The target is a protein of the VOC (vicinal oxygen chelate) family from Streptococcus, a superfamily whose members include glyoxalases and proteins that confer antibiotic resistance. The chain shown here may be a single domain of the full protein.

Target sequence: MKLNVQLKFSGNAEEAFLFYKDIFKTDLSPIYRYKDMAAMGMDNIPQNIGNYVANIMLSIGESKIIGYDAMEQDFKRSVNQDTLIHITPDSKEEAKRIFDALSDNGKVINPINQTPFGYYGSLIDKYGVGWEVLIEIV

The site combines three kinds of surface. A helix presents Tyr34, Asp36, Met37, Ala39 and Met40 and runs into a loop with Gly41, Met42 and Asp43. Beside it, strands contribute Gln6, Met57, Lys64, Ile66 and Tyr68, while other loops bring Lys2, Asn4, Ser29, Tyr32, Ala54, Asn55 and Met71. The surface is thus rich in methionine and tyrosine, with scattered charges and polar groups around it.

The binder is a minibinder of 91 residues, mostly helical, and its starting form is the first parent sequence.

Starting binder sequence: MSERIRKAKRILAEGFREAKREEGELPELSRKFFREQLERALGEVGFSEEEIDEAEEELWPKLRKKIEEHPSRLPEFAYFFMRELVVEYLQ

The two are predicted to dock like this:
């Protein structure tokens, strides 16, 4: 059994996933767009969103984050403090690098630092996605 | 793109639309349903039953692997992967 995270965007899923690819230095899936789904026979696709992302995926270790752009025109992504993506990088140096990069033009909830729980930080990135970075000491 | 590929694409897309209209939702993409779509698309472009058997044996595991490796909220993605695999097979 594996757990993956699916993220909904308001037209900028491609930009967000290119940002994540650069930070996590991992493989990005092919980008599947709504125009591709329309060409296959999916109905009810507004013409103006043909280039928007129907499915994009990024590997993080053995897990995946999956993204798409909302089809509804008035969708607004909420600031997501109620659900955070929890990641455990391989080292303190990698944890700090990833934390600092994800937090660029975002909001730091807890600055990455040593805590009783380990080396920990949490943030909301510039796309409104919440992240939690933790490395347990030992 | 060959006329065979274009015809196969149209047949697969129409099969998807028909299945959705008849059931009100997309059917499960079972091996039986996949075989039925292969028979429609490849039969129309001249494949024998034996050639369709060979295509099914090669493509079914690839389709299952693509679906498992590429989760999507849209059930239509399984059908999109089926179409891509059939097109690649005809090239």
């Amino acid at each position: 059994m594996k757990l993956n995270v699916q993220l909904k965007f308001s037209g900028n899923a491609e930009e967000a996933f290119l940002f994540y690819k650069d930070i996590f230095k991992t493989d990005l899936s092919p980008i599947y767009r709504y125009k591709d789904m329309a060409a296959m026979g999916m109905d009810n696709i507004p013409q103006n969103i043909g280039n928007y992302v129907a499915n994009i995926m990024l590997s993080i270790g053995e897990s995946k984050i999956i993204g798409y752009d909302a089809m509804e025109q008035d969708f607004k992504r909420s600031v997501n403090q109620d659900t955070l993506i929890h990641i455990t990088p391989d080292s303190k140096e990698e944890a700090k690098r990833i934390f600092d990069a994800l937090s660029d033009n975002g909001k730091v909830i807890n600055p990455i630092n040593q805590t009783p729980f380990g080396y920990y930080g949490s943030l909301i990135d510039k796309y409104g996605v919440g992240w939690e970075v933790l490395i347990e000491i030992v | 793109m060959s006329e065979r590929i274009r015809k196969a694409k149209r047949i697969l897309a129409e099969g998807f639309r028909e299945a959705k209209r008849e059931e009100g939702e997309l059917p499960e993409l079972s091996r039986k349903f996949f075989r039925e779509q292969l028979e429609r698309a490849l039969g129309e472009v001249g494949f024998s039953e034996e050639e369709i058997d060979e295509a099914e044996e090669e493509l079914w595991p690839k389709l299952r692997k693509k679906i498992e490796e590429h989760p999507s909220r849209l059930p239509e993605f399984a059908y999109f992967f089926m179409r891509e695999l059939v097109v690649e097979y005809l090239q």

In its modelled complex, helix 1 lies over the target's Met40 to Met42, helix 4 lies along the target helix and Tyr32, and the loop between helices 3 and 4 reaches towards the strands. The structures are computed, and every statement about binding rests on a predicted interface score, not on a measurement.

The first variant carries Phe16Arg, in helix 1, and Phe77Leu, in helix 4. In the parent sequence, Phe16 packs against the target's Met40, Gly41 and Met42, and Phe77 lies against its Tyr32, Met37, Ala54 and Asn55. Predicted affinity increases greatly, and the variant becomes the new parent sequence. Arg16 keeps its contact with Met40 and adds a side-chain hydrogen bond to that residue's backbone, whereas Leu77 retains Tyr32, Met37 and Asn55 but gives up Ala54. The polar contact made by Arg16 possibly contributes, but the two mutations are not separated.

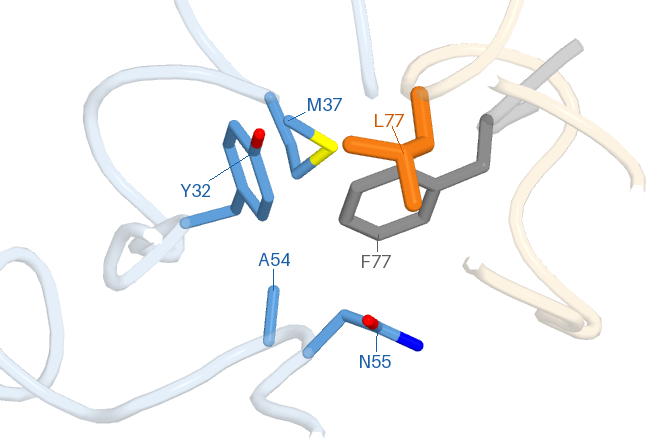
Close-up of Phe77Leu with the target's Tyr32, Met37, Ala54 and Asn55, showing the old side chain in gray, the new one in orange and the target residues in blue. Only one of the repeated predictions is pictured each time, with dashes for its possible hydrogen bonds; the discussion ignores those that don't recur across predictions.

The next variant combines Glu69Asp, at the end of helix 3, with Leu74Phe, in the loop before helix 4. Glu69 makes only marginal contact with the target's Met57 and Lys64, while Leu74 packs against Met37 and Met42. Predicted binding is essentially unchanged, so the parent sequence stays. Asp69 now forms a salt bridge with Lys64, and Phe74 reaches Tyr34, Met42, Ala54 and Met71. The contacts look richer, yet they do not explain why the score fails to move.

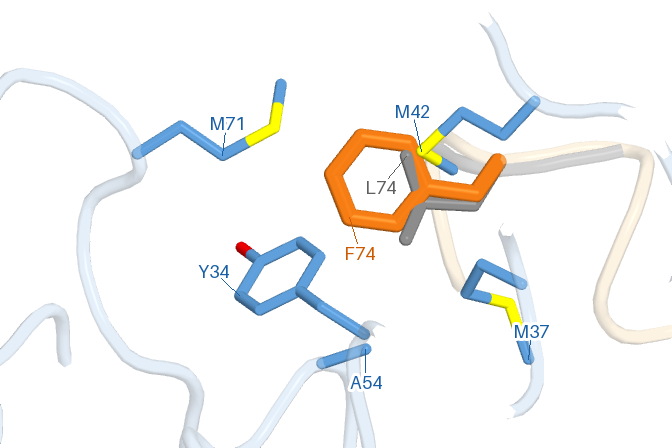
Close-up of Leu74Phe with the target's Tyr34, Met37, Met42, Ala54 and Met71.

Leu74Phe returns in a variant that also carries Pro71Ala and Arg73Gln, all in the same loop. Pro71 packs on the target's Ile66 and its backbone hydrogen-bonds to Asn55; Arg73 just grazes Tyr68; Leu74 again covers Met37 and Met42. This variant is a better predicted binder and replaces the parent sequence. Phe74 takes up the same four contacts as before, Gln73 hydrogen-bonds to the target's Gln6, and Ala71 has only slight contact with Gln6 and Ile66. The binder's Glu68 also gains a salt bridge with Lys2, and the backbone of His70 bonds to Asn55. A plausible reading is that the loop as a whole fits better, since Leu74Phe in other company brings no gain.

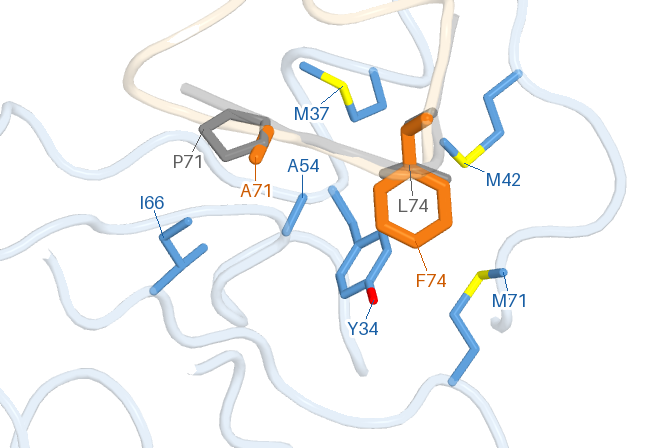
Close-up of Leu74Phe and Pro71Ala with the target's Tyr34, Met37, Met42, Ala54, Ile66 and Met71.

Helix 4 changes next, through Leu77Val and Glu84Arg. Leu77 packs on the target's Tyr32, Met37 and Asn55, and Glu84 lies at the edge of Tyr32. The variant is far inferior by the score, and the parent sequence is kept. No reliable pose emerges, so new contacts cannot be read. Valine is shorter than leucine and may fill the space less well, although the reversal of charge at position 84 could matter equally.

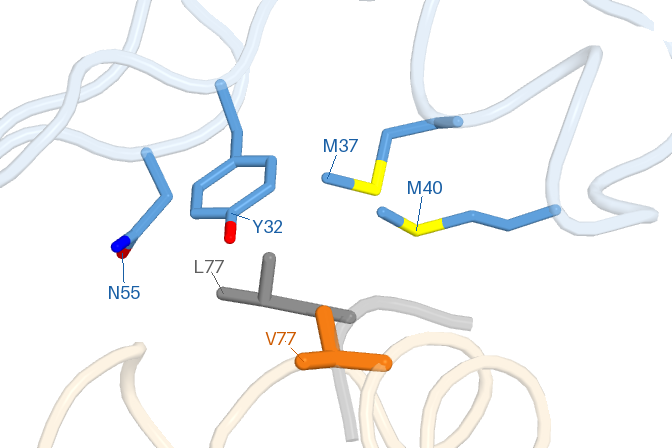
Close-up of Leu77Val with the target's Tyr32, Met37, Met40 and Asn55.

Another variant pairs Arg16Phe, which restores the starting residue in helix 1, with His70Phe in helix 3. Arg16 packs on the target's Met40 and hydrogen-bonds to its backbone; His70 touches Tyr32, Asn55 and Met57 and bonds to Asn55 through both backbone and side chain. Predicted affinity decreases sharply, and the parent sequence remains. The modelled complex is too uncertain to show what replaces these contacts. Phenylalanine cannot supply the side-chain hydrogen bonds of either arginine or histidine, which may account for part of the loss.

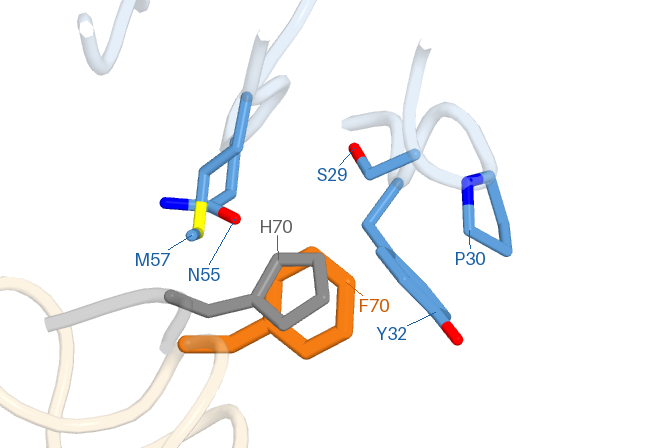
Close-up of His70Phe with the target's Ser29, Pro30, Tyr32, Asn55 and Met57.

Lys20Leu in helix 1 and Glu76Gln in helix 4 are then tried together. Lys20 hydrogen-bonds to the backbone of the target's Gly41 and forms a salt bridge with Asp43, while Glu76 packs among Met37, Met40 and Met42. Predicted binding is much weaker, and the parent sequence is retained. The new pose is not dependable. Both mutations remove a charge, and in the case of Lys20 this removes the partner of Asp43, a likely cost.

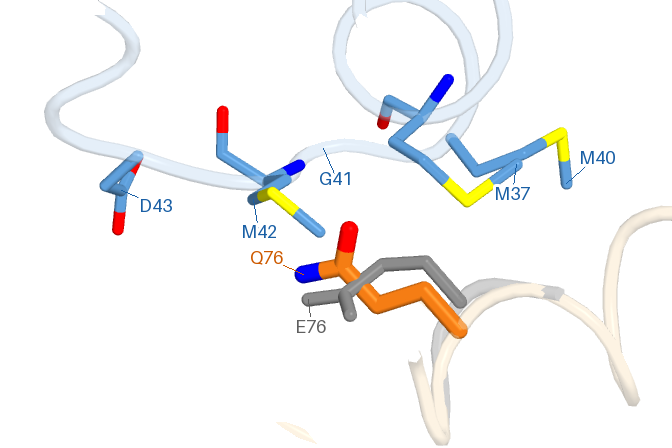
Close-up of Glu76Gln, laid onto the pose of the parent sequence, with the target's Met37, Met40, Gly41, Met42 and Asp43.

The following variant exchanges two aromatic residues in helix 4, through Tyr79Phe and Phe81Tyr. Tyr79 makes a marginal contact with the target's Met40, and Phe81 packs on Tyr32. By the score the variant is greatly inferior, and it is not carried forward. Its model gives no trustworthy placement of either side chain. One mutation removes a hydroxyl and the other adds one, but the contacts do not say why such small changes should cost so much.

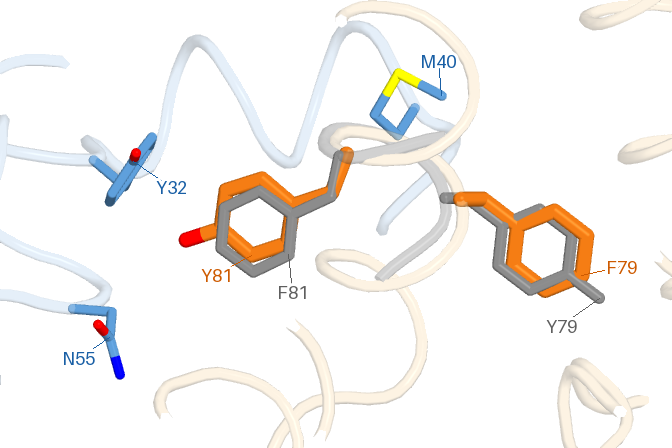
Close-up of Phe81Tyr and Tyr79Phe, laid onto the pose of the parent sequence, with the target's Tyr32, Met40 and Asn55.

Lys66Arg, in helix 3, accompanies Glu76Pro. Lys66 only brushes the target's Tyr32, and Glu76 occupies its place among the three methionines. The result is a far poorer predicted binder, and the parent sequence stands. Pro76 still packs on Met37, Met40 and Met42, Arg66 has no stable contact, and the binder's Glu68 loses its salt bridge with Lys2. These modest differences do not explain the size of the drop.

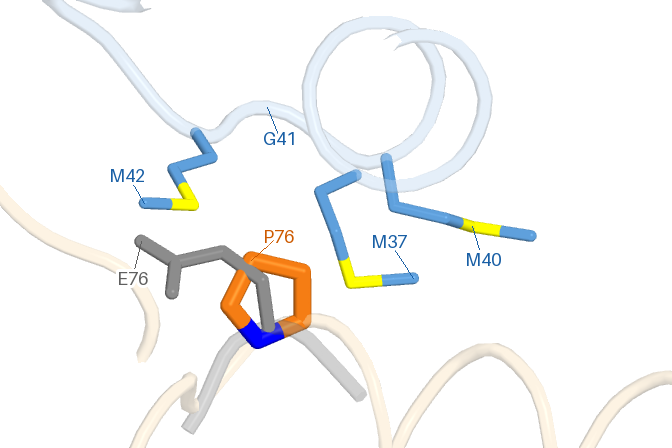
Close-up of Glu76Pro with the target's Met37, Met40, Gly41 and Met42.

Two aromatic residues enter with Arg16Tyr and Ala71Trp. Arg16 holds Met40 by packing and by its bond to the backbone, and Ala71 sits lightly against the target's Gln6 and Ile66. Predicted affinity falls steeply, leaving the parent sequence in place. Tyr16 packs on Met40 and Gly41 without the hydrogen bond. Trp71 packs on Gln6, and its backbone bonds to Asn55, but contacts of the binder's Glu68 with Lys2, Glu69 with Lys64 and His70 with Tyr32 disappear. The bulk of tryptophan may disturb its neighbours in this loop.

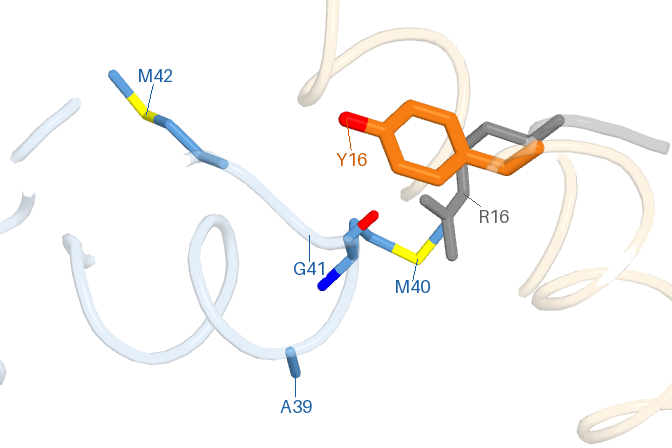
Close-up of Arg16Tyr with the target's Ala39, Met40, Gly41 and Met42.

In the next variant, Glu69Phe and Glu76Phe replace two acidic residues with aromatic ones. Glu69 packs on the target's Lys64, and Glu76 on Met37, Met40 and Met42. Predicted binding weakens greatly, and the parent sequence is unchanged. The interface cannot be modelled with confidence. At position 69, the loss of a negative charge beside Lys64 is a plausible penalty; the separate effect of Phe76 is unknown.

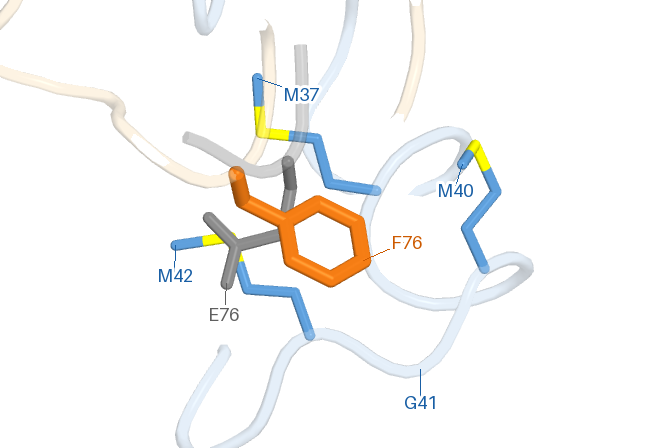
Close-up of Glu76Phe with the target's Met37, Met40, Gly41 and Met42.

Three mutations in helix 4 follow: Glu76Asp, Phe80Tyr and Phe81Leu. Glu76 contacts the three methionines, Phe80 packs on the target's Tyr32, Asp36 and Met40, and Phe81 on Tyr32. The score places this variant far below the parent sequence, which is kept. Asp76 touches only Met42, consistent with its shorter side chain. Tyr80 keeps its contacts and adds Met37, while Leu81 stays on Tyr32. Elsewhere Arg16 gains contacts with Gly41, but Lys20 loses its bond to that residue's backbone.

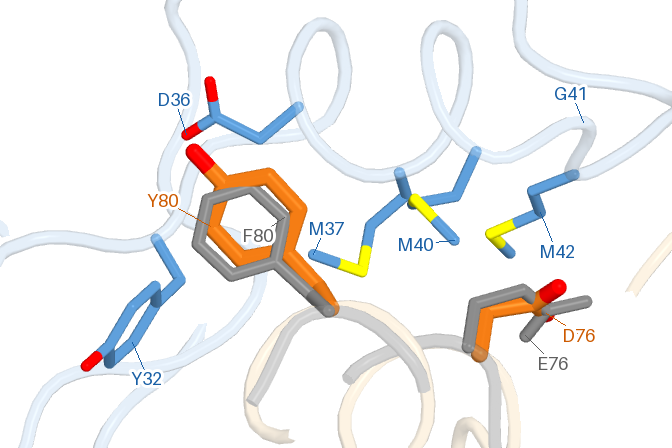
Close-up of Phe80Tyr and Glu76Asp with the target's Tyr32, Asp36, Met37, Met40, Gly41 and Met42.

Arg16Ala and Glu76Ile form another pair, acting on the same anchors: Arg16 at Met40 and its backbone, Glu76 among the methionines. Predicted affinity is again much lower, and the variant is set aside. Ala16 has no lasting contact with the target, as its small side chain would suggest. Ile76 preserves all three methionine contacts, so lost packing at position 76 is not an evident cause. New contacts from the binder's Arg17 to Ala39 and Glu84 to Tyr32 do not compensate.

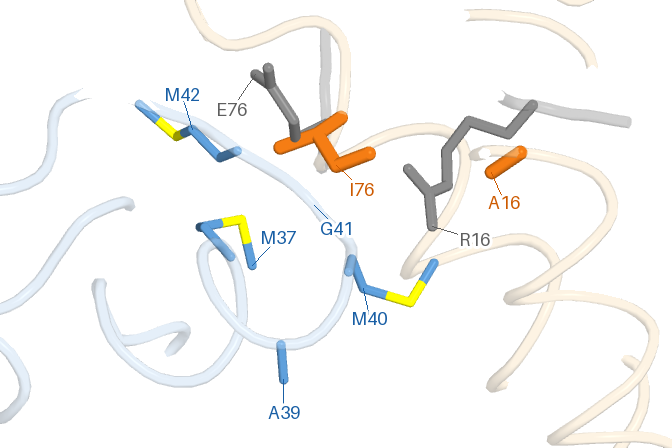
Close-up of Glu76Ile and Arg16Ala with the target's Met37, Ala39, Met40, Gly41 and Met42.

Glu69Asp now reappears, this time with Phe81Ile. Glu69 packs on the target's Lys64, and Phe81 on Tyr32. The variant is superior by the score and becomes the parent sequence. Asp69 adds a salt bridge to its packing on Lys64, Ile81 remains on Tyr32, and Tyr79 packs more firmly on Met40. Against this, Lys20 loses its salt bridge with Asp43 and Gln73 its hydrogen bond to Gln6. The new charge pairing may help, though Phe81Ile could be equally responsible.

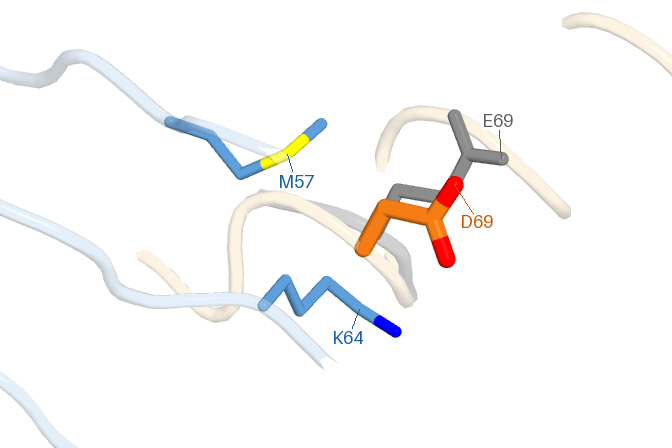
Close-up of Glu69Asp with the target's Met57 and Lys64.

Phe74Leu, a return to the starting residue, is combined with Glu76Met. Phe74 packs on the target's Tyr34, Met42, Ala54 and Met71, and Glu76 on Met37, Met40 and Met42. This is a far weaker predicted binder, and the parent sequence holds. Leu74 reaches only Met42, probably because it is smaller. Met76 keeps its three contacts and adds Gly41, while Tyr79 loses Met40.

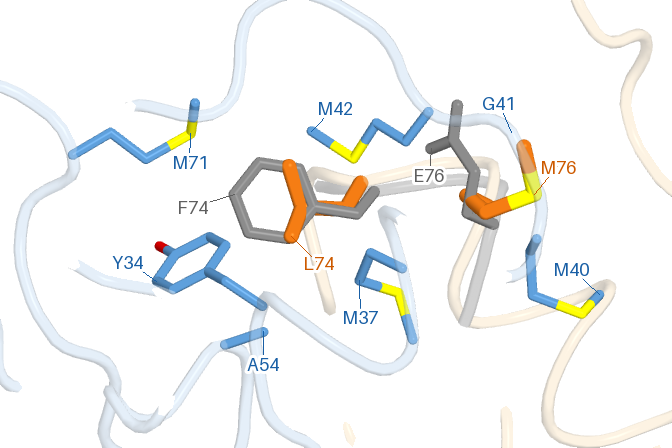
Close-up of Glu76Met and Phe74Leu with the target's Tyr34, Met37, Met40, Gly41, Met42, Ala54 and Met71.

A triple variant carries Asp69Gln, Glu76Arg and Arg83Gly. Asp69 pairs with the target's Lys64, Glu76 packs on the methionines, and Arg83, in helix 4, packs on Met40. Predicted binding is markedly weaker, so nothing is carried forward. The model gives no secure pose. Glutamine cannot form the salt bridge with Lys64, and glycine has no side chain to cover Met40; either may contribute.

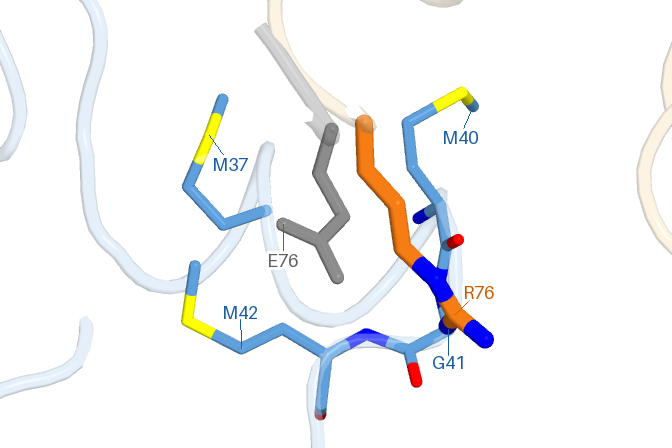
Close-up of Glu76Arg, laid onto the pose of the parent sequence, with the target's Met37, Met40, Gly41 and Met42.

Asp69Glu, Gln73Arg and Glu76Ser come next. Asp69 holds Lys64, Gln73 lies loosely near the target's Gln6 and Tyr68, and Glu76 packs on the three methionines. The score drops heavily, and the parent sequence persists. The contacts are again unreadable. Glutamate and arginine both occur at these positions in the starting binder, so Glu76Ser is a natural suspect, but the variant does not isolate it.

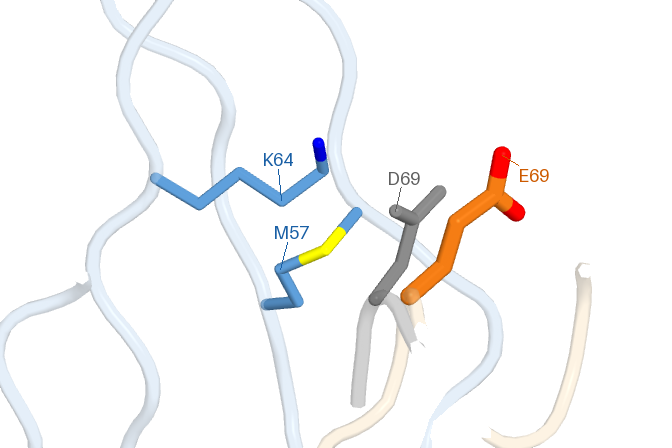
Close-up of Asp69Glu with the target's Met57 and Lys64.

Arg16Lys, Glu76Ser and Arg83Met are also tested together. Arg16 packs on Met40 and bonds to its backbone, Glu76 sits among the methionines, and Arg83 packs on Met40. The variant is far poorer by prediction, and the parent sequence is preserved. Lys16 reproduces both contacts of the arginine and Met83 still covers Met40, but Ser76 only grazes Met37 and Met42. The small serine may leave this patch poorly covered.

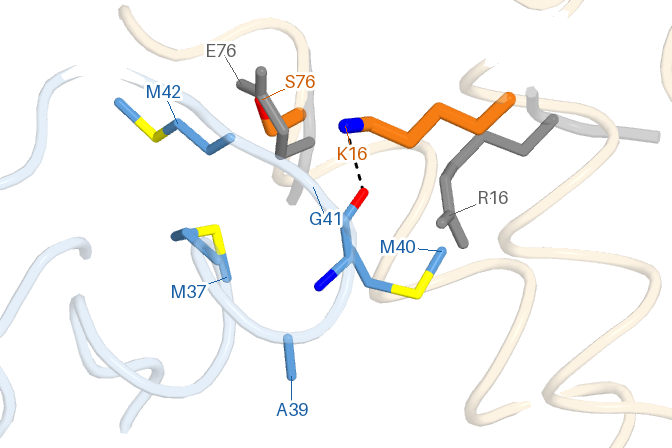
Close-up of Arg16Lys and Glu76Ser with the target's Met37, Ala39, Met40, Gly41 and Met42.

Arg16Tyr returns alongside Phe80Arg. Arg16 makes its usual contacts with Met40, and Phe80 packs on the target's Tyr32, Asp36 and Met40. Predicted affinity decreases greatly, and the parent sequence is maintained. No dependable arrangement is found. Arginine could in principle attract Asp36, but it replaces an aromatic ring with a charge beside Tyr32 and Met40, which may be unfavorable.

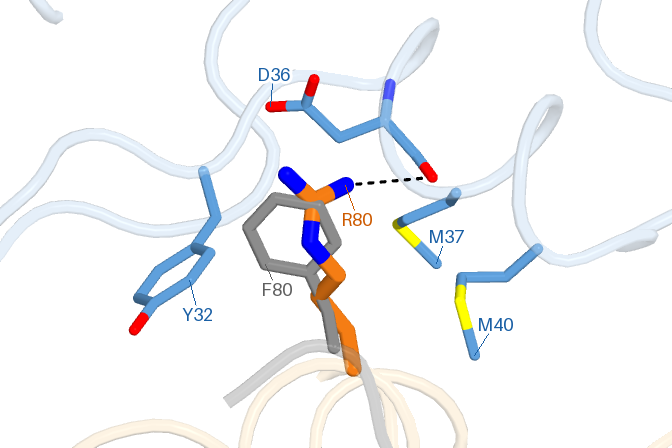
Close-up of Phe80Arg with the target's Tyr32, Asp36, Met37 and Met40.

Helix 4 is altered once more by Glu76Ala, Leu77Met and Ile81Tyr. Glu76 covers the methionines, Leu77 packs on Tyr32, Met37 and Asn55, and Ile81 on Tyr32. The variant proves much inferior by the score, and the parent sequence stays as it is. The modelled pose is too doubtful for comparison. Alanine is too small to cover what glutamate covers, one possible factor among three.

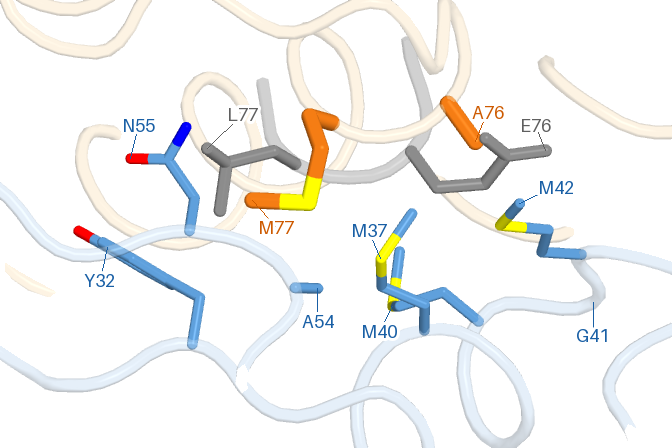
Close-up of Leu77Met and Glu76Ala with the target's Tyr32, Met37, Met40, Gly41, Met42, Ala54 and Asn55.

The best design overall is therefore the variant that introduces Glu69Asp and Phe81Ile. It differs from the starting binder at seven positions, is a far better predicted binder, and has a confidently modelled interface.

Final binder sequence: MSERIRKAKRILAEGRREAKREEGELPELSRKFFREQLERALGEVGFSEEEIDEAEEELWPKLRKKIEDHASQFPELAYFIMRELVVEYLQ

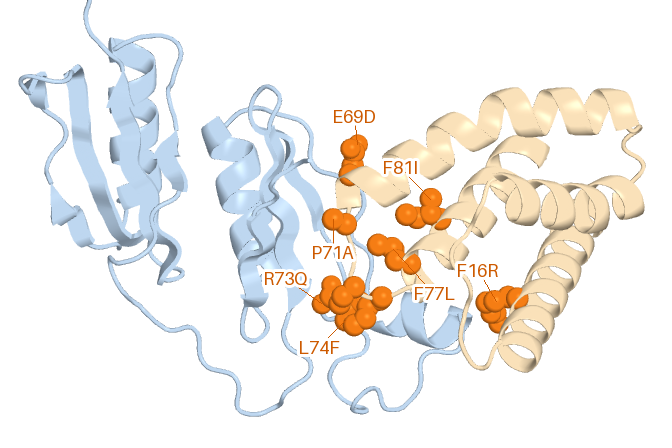
The whole final complex, with the target in pale blue, the binder in pale orange and the side chains that differ from the starting binder as orange spheres.

Taken together, the predictions favor a binder that covers the target's methionine-rich helix and Tyr32 with helix 4, and secures the edges with polar contacts. At position 77 they favor leucine: phenylalanine, valine and methionine all occur in poorer designs, though never as the only difference. Phe80 suits the surface formed by Tyr32, Asp36 and Met40, and an aliphatic isoleucine is favored at position 81, where tyrosine appears only in much weaker variants. In the loop, Phe74 spans Tyr34, Met42, Ala54 and Met71, but its benefit appears only together with Ala71 and Gln73.

Around this core, position 16 calls for a long, positively charged side chain that can bond to the backbone of Met40. Phenylalanine, tyrosine and alanine there accompany large losses; lysine keeps the contacts, but its own effect is hidden by other mutations. Position 69 favors a short acidic residue facing Lys64, and His70 is best left in place beside Asn55.

The clearest warning concerns Glu76. Every variant that replaces it, whether with a polar, charged, small or hydrophobic residue, scores far worse. Each also carries another mutation, and the contacts with Met37, Met40 and Met42 do not reveal what makes glutamate special, so the safest course favored by the predictions is to keep it. More generally, preserved or even added contacts do not guarantee a better predicted binder, and changes to several anchors at once are best avoided.